The target is an alpha 1,4-glycosyltransferase domain-containing protein from Poaceae.

Target sequence: MAGRYGGIYLDSDIIVLKPLKSLRNSIGTVKEVSRGSSFSGAVLAFEKQSPFLLECLKEWYSTYDDTLIQWNGAELMTRVIRNHSDSDPNREHLEIQLEPSFTFYPINSTDINRYFSEPDSTAERAQHDALFSRILNYSTTFHFWNSITSSLVPESNSLVERILNHYCLHCLDVL

Starting minibinder: MLALLSLEDFKRAFLYFDKEKDVFVVNAEDKDGKKFKFEGKDSRFHYKDEDGNEYTLELPFLQ

Co-folded model of the target and the binder:
């Protein structure tokens, strides 16, 4: 389940790595070759009472269709952005800040399972160490894709375990 | 020149819909401060600068 801090929405499988207070009306992107366009709502950072979030909720309730895979996700947000000015000709543009995938979702869903396991060679450990450093330097959040990984327990010294331990040691720093 | 870019090439990027032109617009700034105004109706957004260089930004959230 998701936590909320003012205008910020986080899924329950998100680890916060850096302060969120500087984000405004922001969405992330996820590169998934097999699904084409992929918007992720795991991290939404909007002003309190954001018109975008309200319009997304209205669109979701009025057009819900569980037979279309993307209708209630990326396509929903596209429809809301497209239609924002239709109801009020005096309304200014709704601007949404786009974040590259590494900012919120540094490990994609197809790779995440391996990072619950300890590296099994010196070469793989070095790759995991480099990735760990890049995540801490350049990512604001880390998403561990619980819907896919719910049956996994992070092994000692796995990348995921190291990220989780980092959060525990530094949670006051990110708040 | 034609360059294919991604969001990682920019310090910041903002998306909106231009109702009059019926296109999505992405205003972006690269790490050197160069400004881009991409326009698109689907996953590919286009910008041509004053020197005639052409840039494409791929955003896979539109069909």
């Amino acid at each position: 389940m998701a936590g909320r801090y003012g205008g910020i929405y986080l899924d329950s499988d998100i680890i916060v790595l850096k302060p969120l207070k500087s984000l405004r009306n922001s969405i992330g992107t996820v590169k998934e070759v097999s699904r084409g366009s992929s918007f992720s709502g795991a991290v939404l950072a909007f002003e309190k009472q954001s018109p975008f979030l309200l319009e997304c909720l209205k669109e979701w309730y009025s057009t819900y269709d569980d037979t279309l895979i993307q209708w209630n996700g990326a396509e929903l947000m596209t429809r809301v952005i497209r239609n924002h000015s239709d109801s009020d000709p005096n309304r200014e543009h709704l601007e949404i800040q786009l974040e590259p995938s590494f900012t919120f979702y540094p490990i994609n869903s197809t790779d995440i399972n391996r990072y619950f396991s300890e590296p099994d060679s010196t070469a793989e450990r070095a790759q995991h160490d480099a990735l760990f450093s890049r995540i801490l330097n350049y990512s604001t959040t880390f998403h561990f894709w619980n819907s896919i990984t719910s049956s996994l327990v992070p092994e000692s010294n796995s990348l995921v375990e190291r990220i989780l331990n980092h959060y525990c040691l530094h949670c006051l720093d990110v708040l | 020149m034609l360059a294919l870019l991604s969001l990682e090439d920019f310090k910041r990027a903002f998306l909106y819909f231009d109702k009059e032109k019926d296109v999505f617009v992405v205003n972006a700034e690269d790490k050197d401060g160069k400004k881009f105004k991409f326009e698109g109706k689907d996953s590919r957004f286009h910008y041509k600068d004053e020197d005639g260089n052409e840039y494409t930004l791929e955003l896979p959230f539109l069909q």

Every structure and binding outcome here is a computer prediction, not a measurement.

## Trial 1: Positions 15 and 17

We begin with isoleucine in place of the binder's Leu15, which pairs backbones with target Ile96 and touches Leu98, and asparagine in place of Phe17, which lies against target Ile81 and Arg82. The variant ranks level with the parent, our best design so far, which stays. Ile15 adds target Ile81, while Asn17 trades packing for a hydrogen bond to target Arg82's backbone.

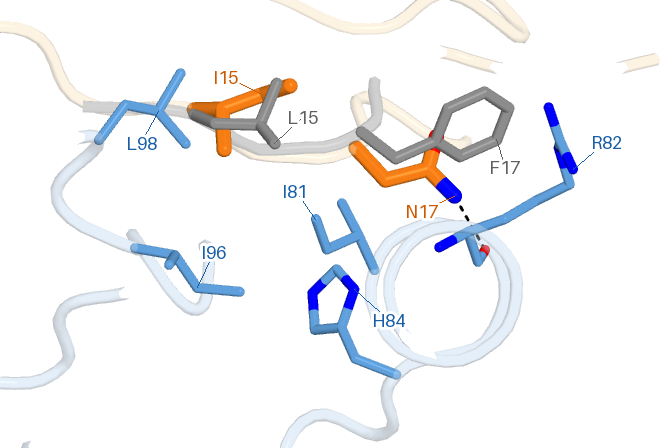
Ile15 and Asn17 near target Ile81, Arg82, Ile96 and Leu98, with old side chains gray, new ones orange and target residues blue. These views use one predicted model apiece and draw its polar contacts as dashes; the text follows the consensus of the predictions, so the two can differ.

## Trial 2: Positions 8 and 17

Next comes aspartate in place of Glu8, which meets target Pro100 and Ser101, and tyrosine in place of Phe17. Both are predicted to be harmless, and the parent stands. Asp8 still hydrogen-bonds to target Ser101, and Tyr17 still covers target Ile81 and Arg82.

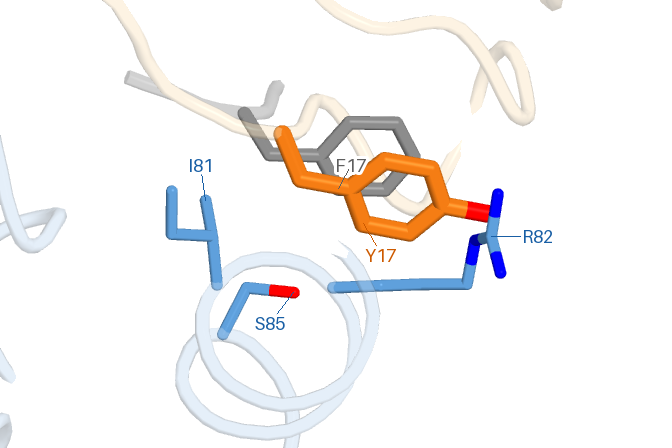
Tyrosine in place of Phe17, with target Ile81, Arg82 and Ser85.

## Trial 3: Positions 16 and 22

We try phenylalanine in place of Tyr16, which rests on target His93 and Glu95, and glycine in place of Asp22, which grazes target Arg82. The prediction hardly moves, so neither is kept. Both positions end up with little contact, suggesting they contribute little in this pose.

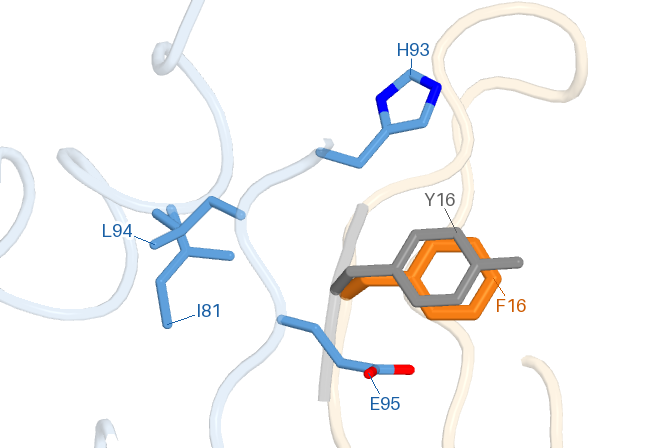
Phenylalanine in place of Tyr16, near target His93, Leu94 and Glu95.

## Trial 4: Positions 13 and 15

Here we put valine in place of Ala13 and aspartate in place of Leu15, strand residues that pair with target Leu98 and Ile96, respectively. The variant comes out far behind in the prediction, with no reliable pose. Burying a charge beside target Leu98 is a plausible cause, though valine may share the blame.

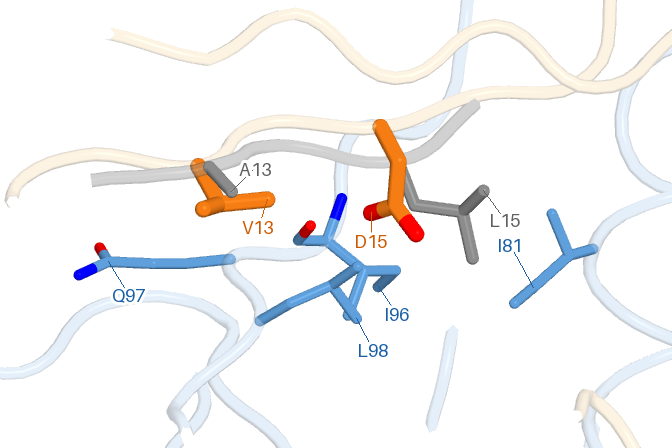
Val13 and Asp15 overlaid on the parent's pose, with target Ile81, Ile96, Gln97 and Leu98.

## Trial 5: Positions 7 and 61

Now take isoleucine in place of Leu7, which touches target Leu98 and Pro100, and leucine in place of Phe61, whose backbone bonds to target Thr78. This ranks higher and becomes the parent. Those contacts persist, Leu61 reaches target Phe39, and binder Asp22 forms a salt bridge with target Arg82. A better hydrophobic fit may explain it, but neither edit is tested alone.

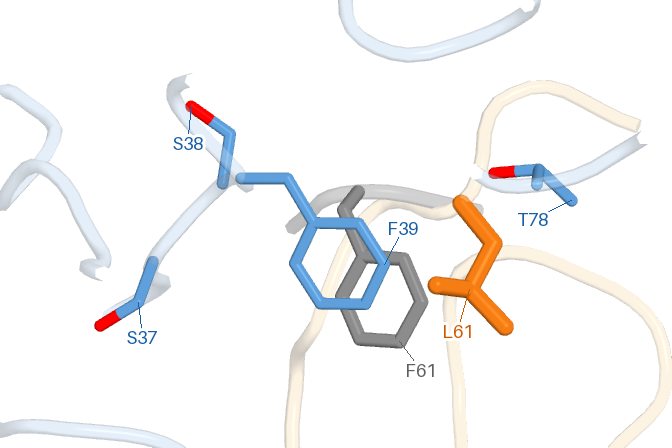
Leucine in place of Phe61, with target Ser37, Ser38, Phe39 and Thr78.

## Trial 6: Positions 14, 17, 43 and 60

We put tyrosine in place of Phe14, which touches target Glu95 and Gln97, and leucine in place of Phe17, against target Arg82. With them come methionine in place of Ser43, which has no lasting contact, and tyrosine in place of Pro60, beside target Ser37 and Ser38. The set is predicted to be advantageous, and we carry it forward.

The pose shifts. Tyr14 and Leu17 keep their partners, Met43 settles against target Phe39, Ala74 and Met77, and Tyr60 pairs backbones with target Ser37 and Phe39. Proline has no amide hydrogen, so removing it plausibly permits that pairing, although the edits share the credit.

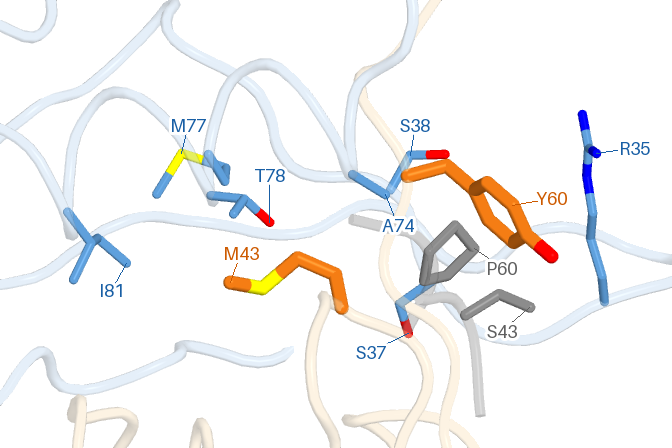
Tyr60 and Met43 among target Arg35, Ser37, Ser38, Ala74 and Met77.

## Trial 7: Positions 8 and 62

We return to aspartate in place of Glu8, at target Lys31, Pro100 and Ser101, adding tyrosine in place of Leu62, which touches target Val30, Ser38 and Trp145. The pair comes out ahead in the prediction and gives us a new parent. Asp8 holds on to target Ser101. Tyr62 keeps leucine's contacts, reaches target Glu32 and hydrogen-bonds to target Ser109, so its polar-tipped ring is the likelier contributor.

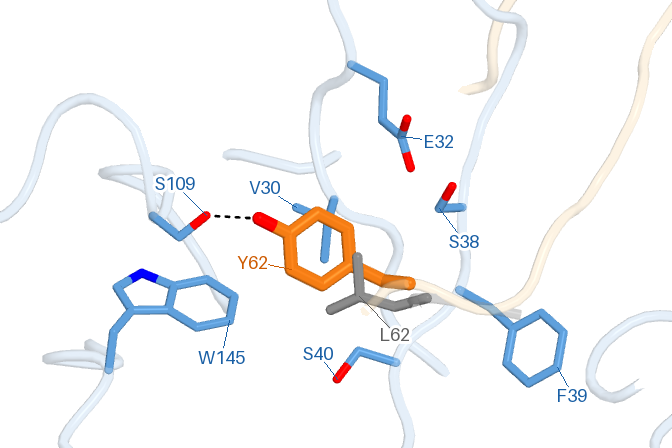
Tyrosine in place of Leu62, with target Val30, Glu32, Ser109 and Trp145.

## Trial 8: Positions 42 and 59

Consider serine in place of Asp42, which brushes target Thr78, and valine in place of Leu59, lightly touching target Ser37, Phe39, Ala74 and Leu98. These are predicted to be very damaging, and no dependable pose emerges. Such faint contacts don't explain it; perhaps these residues support the binder's fold.

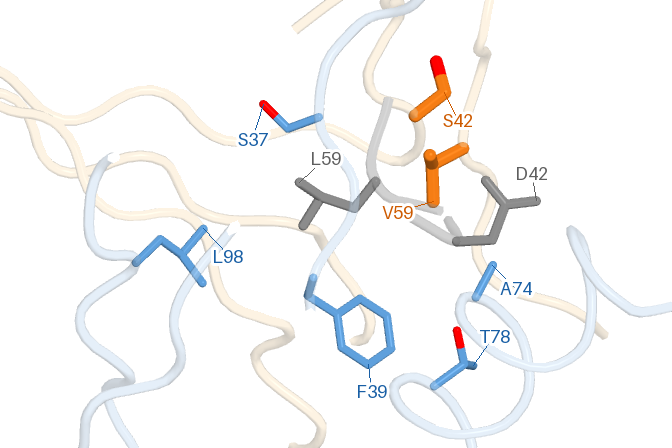
Ser42 and Val59 overlaid on the parent's pose, near target Phe39, Ala74, Thr78 and Leu98.

## Trial 9: Positions 8, 13, 17 and 60

We try glutamate in place of Asp8, at target Ser101; serine in place of Ala13, at target Leu98; isoleucine in place of Leu17, at target Arg82; and serine in place of Tyr60, which packs against target Arg35, Ser38 and Gln70. The variant ranks lower than the parent. Backbone pairing survives, but Ser60 gives up the ring's packing for a hydrogen bond to target Ser38, possibly a poor exchange.

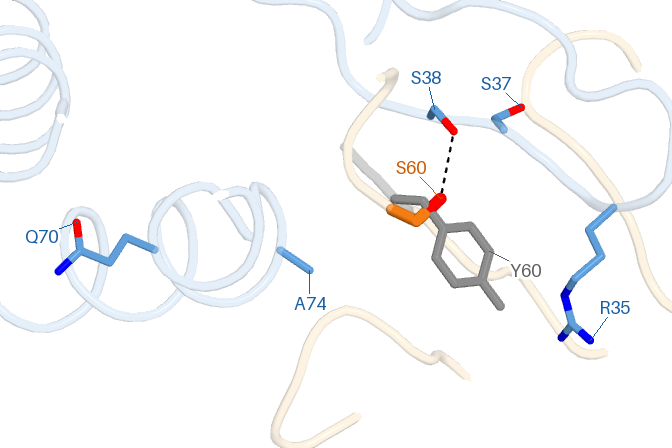
Serine in place of Tyr60, with target Arg35, Ser38 and Gln70.

## Trial 10: Positions 6, 13, 60 and 62

Next is glycine in place of Ser6, which skims target Gly36 and Ser37, and glutamate in place of Ala13, paired with target Leu98. On the binder's last strand and loop go phenylalanine in place of Tyr60 and histidine in place of Tyr62. Together they are predicted to be severely harmful. Phe60 loses target Ser38 and Gln70, and His62 loses target Glu32, Ser38 and Ser109. The missing hydroxyls may matter, but so may the other edits.

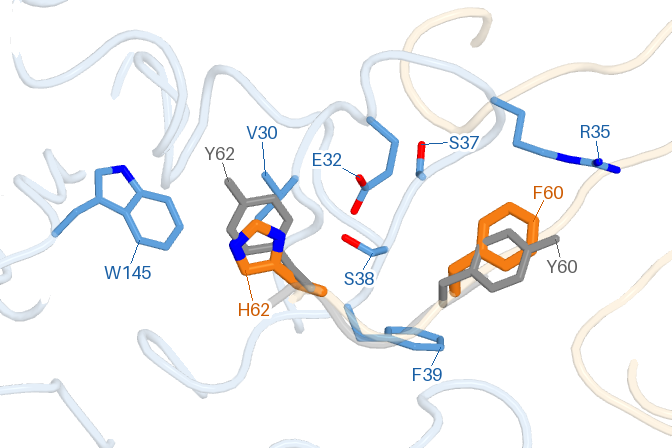
Phe60 and His62 with target Val30, Glu32, Arg35, Ser38 and Trp145.

## Trial 11: Positions 4, 14, 60 and 62

We put arginine in place of Leu4, against target Arg35 and Gly36, and serine in place of Tyr14, against target Glu95 and Gln97. We add histidine in place of Tyr60 and lysine in place of Tyr62. The set is predicted to be tolerated, leaving the parent unchanged. Arg4 makes only glancing contact, but Ser14 hydrogen-bonds to target Glu95, His60 packs against target Arg35 and Ser38, and Lys62 retains the bond to target Ser109. Preserving these interactions seems to matter more than having tyrosine.

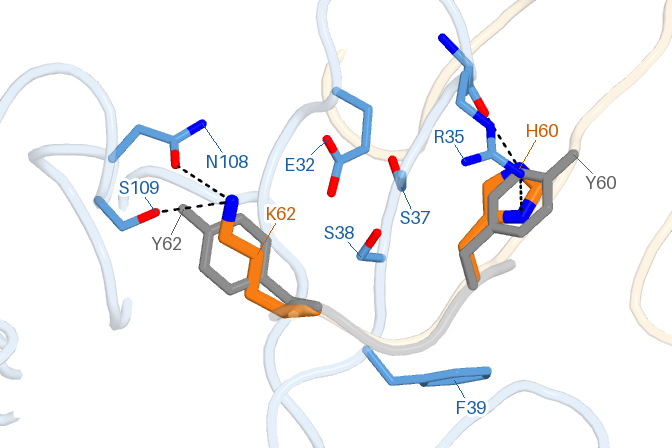
His60 and Lys62 with target Arg35, Ser38, Phe39 and Ser109.

## Trial 12: Positions 22, 41, 61 and 62

Here come glutamine in place of Asp22 and valine in place of Lys41, both partners of target Arg82. Alongside are isoleucine in place of Leu61, which touches target Phe39, Trp60 and Gly73, and methionine in place of Tyr62. The variant ranks far lower. Gln22 and Val41 leave the target, Ile61 swaps target Gly73 for Trp71, and Met62 cannot bond to target Ser109. The lost polar links probably add up.

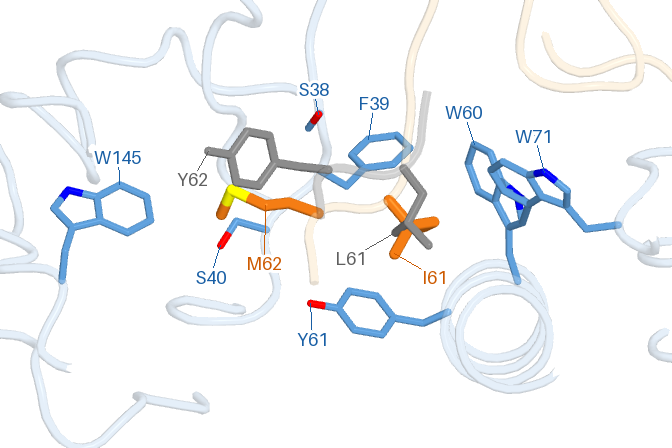
Ile61 and Met62 with target Phe39, Trp60, Trp71 and Trp145.

## Trial 13: Positions 4 and 42

Now we have methionine in place of Leu4, beside target Arg35 and Gly36, and tyrosine in place of Asp42, near target Thr78. The prediction puts this far behind, without a trustworthy pose. Position 4 accepted arginine, whereas both variants lacking Asp42 lose their pose, so suspicion falls on that loop residue.

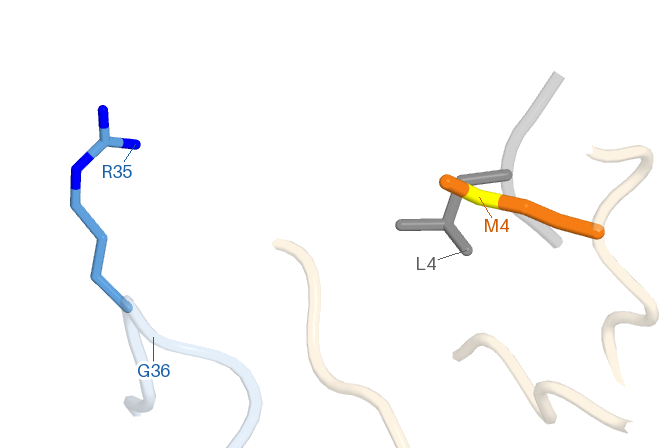
Methionine in place of Leu4, with target Arg35 and Gly36.

## Trial 14: Positions 7 and 63

We test leucine in place of Ile7, which touches target Thr29, Ser37 and Leu98, and methionine in place of Gln63, which rests on target Ile69. The pair is predicted to be harmful. Leu7 keeps its partners, but Met63 only grazes target Ile69, and binder Leu61 loses target Phe39. The binder's tail may sit less snugly.

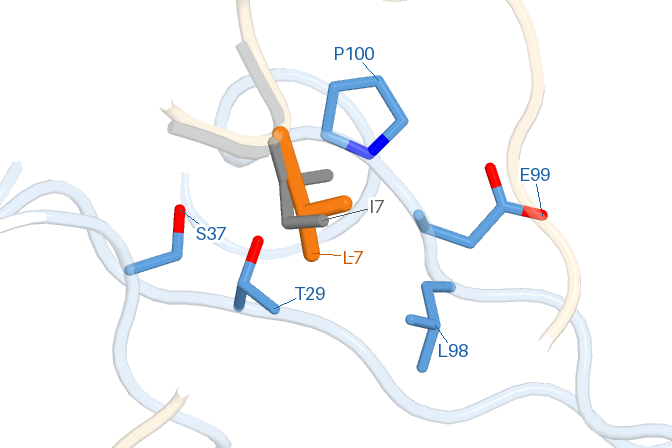
Leucine in place of Ile7, with target Thr29, Ser37 and Leu98.

## Trial 15: Positions 7 and 41

Next is valine in place of Ile7, with arginine in place of Lys41, whose backbone bonds to target Arg82. This ranks alongside the parent, which we keep. Both positions retain their contacts, as we might expect of such conservative edits.

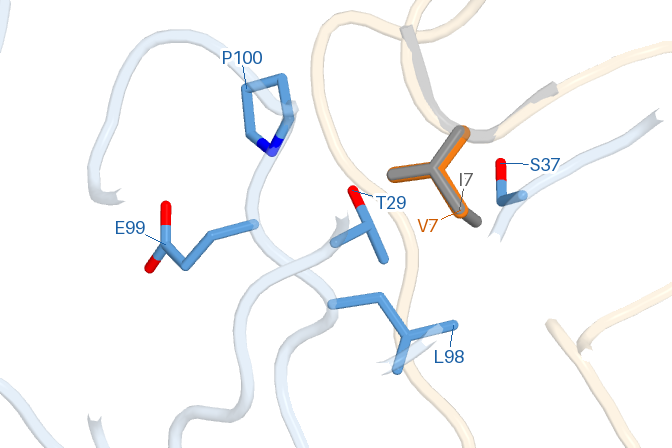
Valine in place of Ile7, with target Thr29, Ser37 and Leu98.

## Trial 16: Positions 7 and 26

Again we use valine in place of Ile7, now with aspartate in place of Val26, a strand residue just reaching target Leu98. The result ranks far lower and has no convincing pose. Since Val7 was just tolerated, Asp26 is the likely cause, perhaps by putting charge into hydrophobic surroundings.

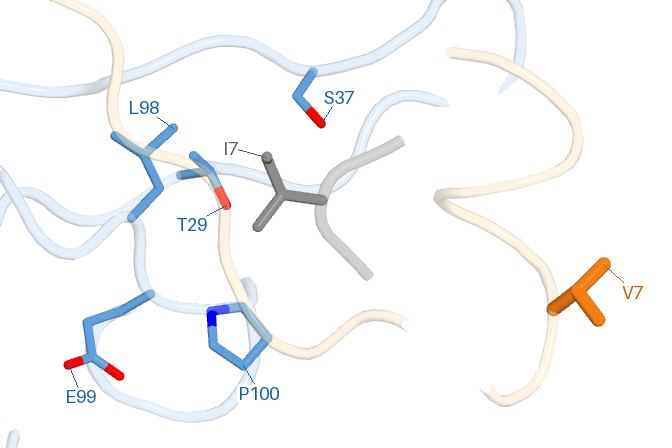
Val7 overlaid on the parent's pose, near target Thr29, Ser37 and Leu98.

## Trial 17: Positions 8 and 63

We put serine in place of Asp8, bonded to target Ser101, and aspartate in place of Gln63, against target Ile69. The variant comes out behind in the prediction. Ser8 keeps the hydrogen bonding but packs less, and Asp63 leaves target Ile69. Both variants lacking Gln63 rank lower, hinting that its contact helps.

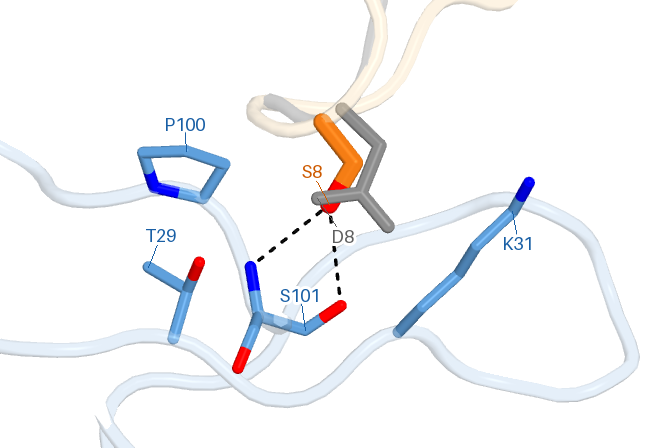
Serine in place of Asp8, with target Lys31, Pro100 and Ser101.

## What the target asks of a binder

The best design comes from trial 7, includes the edits of trials 5 and 6, and ranks far above the start, with a confidently predicted interface.

Final sequence: MLALLSIDDFKRAYLYLDKEKDVFVVNAEDKDGKKFKFEGKDMRFHYKDEDGNEYTLELYLYQ

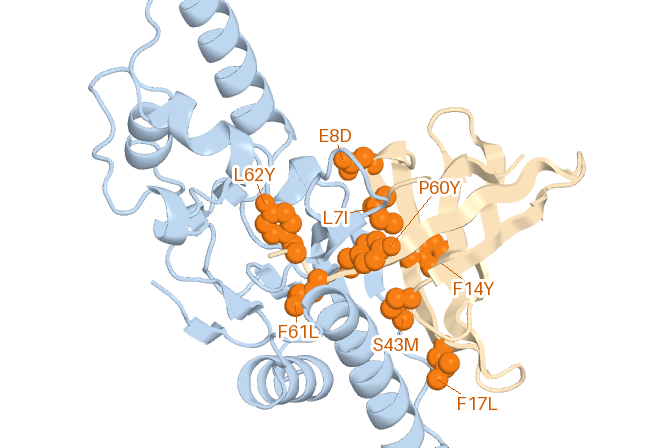
The final complex, with the target pale blue, the binder pale orange and side chains that differ from the start as orange spheres.

The predictions favor backbone pairing along two stretches: binder positions 13 and 15 with target Leu98 and Ile96, and binder positions 58, 60 and 62 with target Ser37 and Phe39. They favor hydrophobic side chains at binder positions 7, 15, 43 and 61, with Phe24 against target Thr78, Ile81 and Arg82.

Binder position 60 appears to suit a ring with a polar group, and position 62 a long side chain that can hydrogen-bond to target Ser109. Aspartate at 8 serves target Ser101, while Asp22 and the backbone at 41 hold target Arg82.

The predictions argue against aspartate at binder positions 15 and 26, proline at 60, and replacing Asp42, Leu59 or Gln63. Because the edits always come in groups, each of these preferences remains an inference.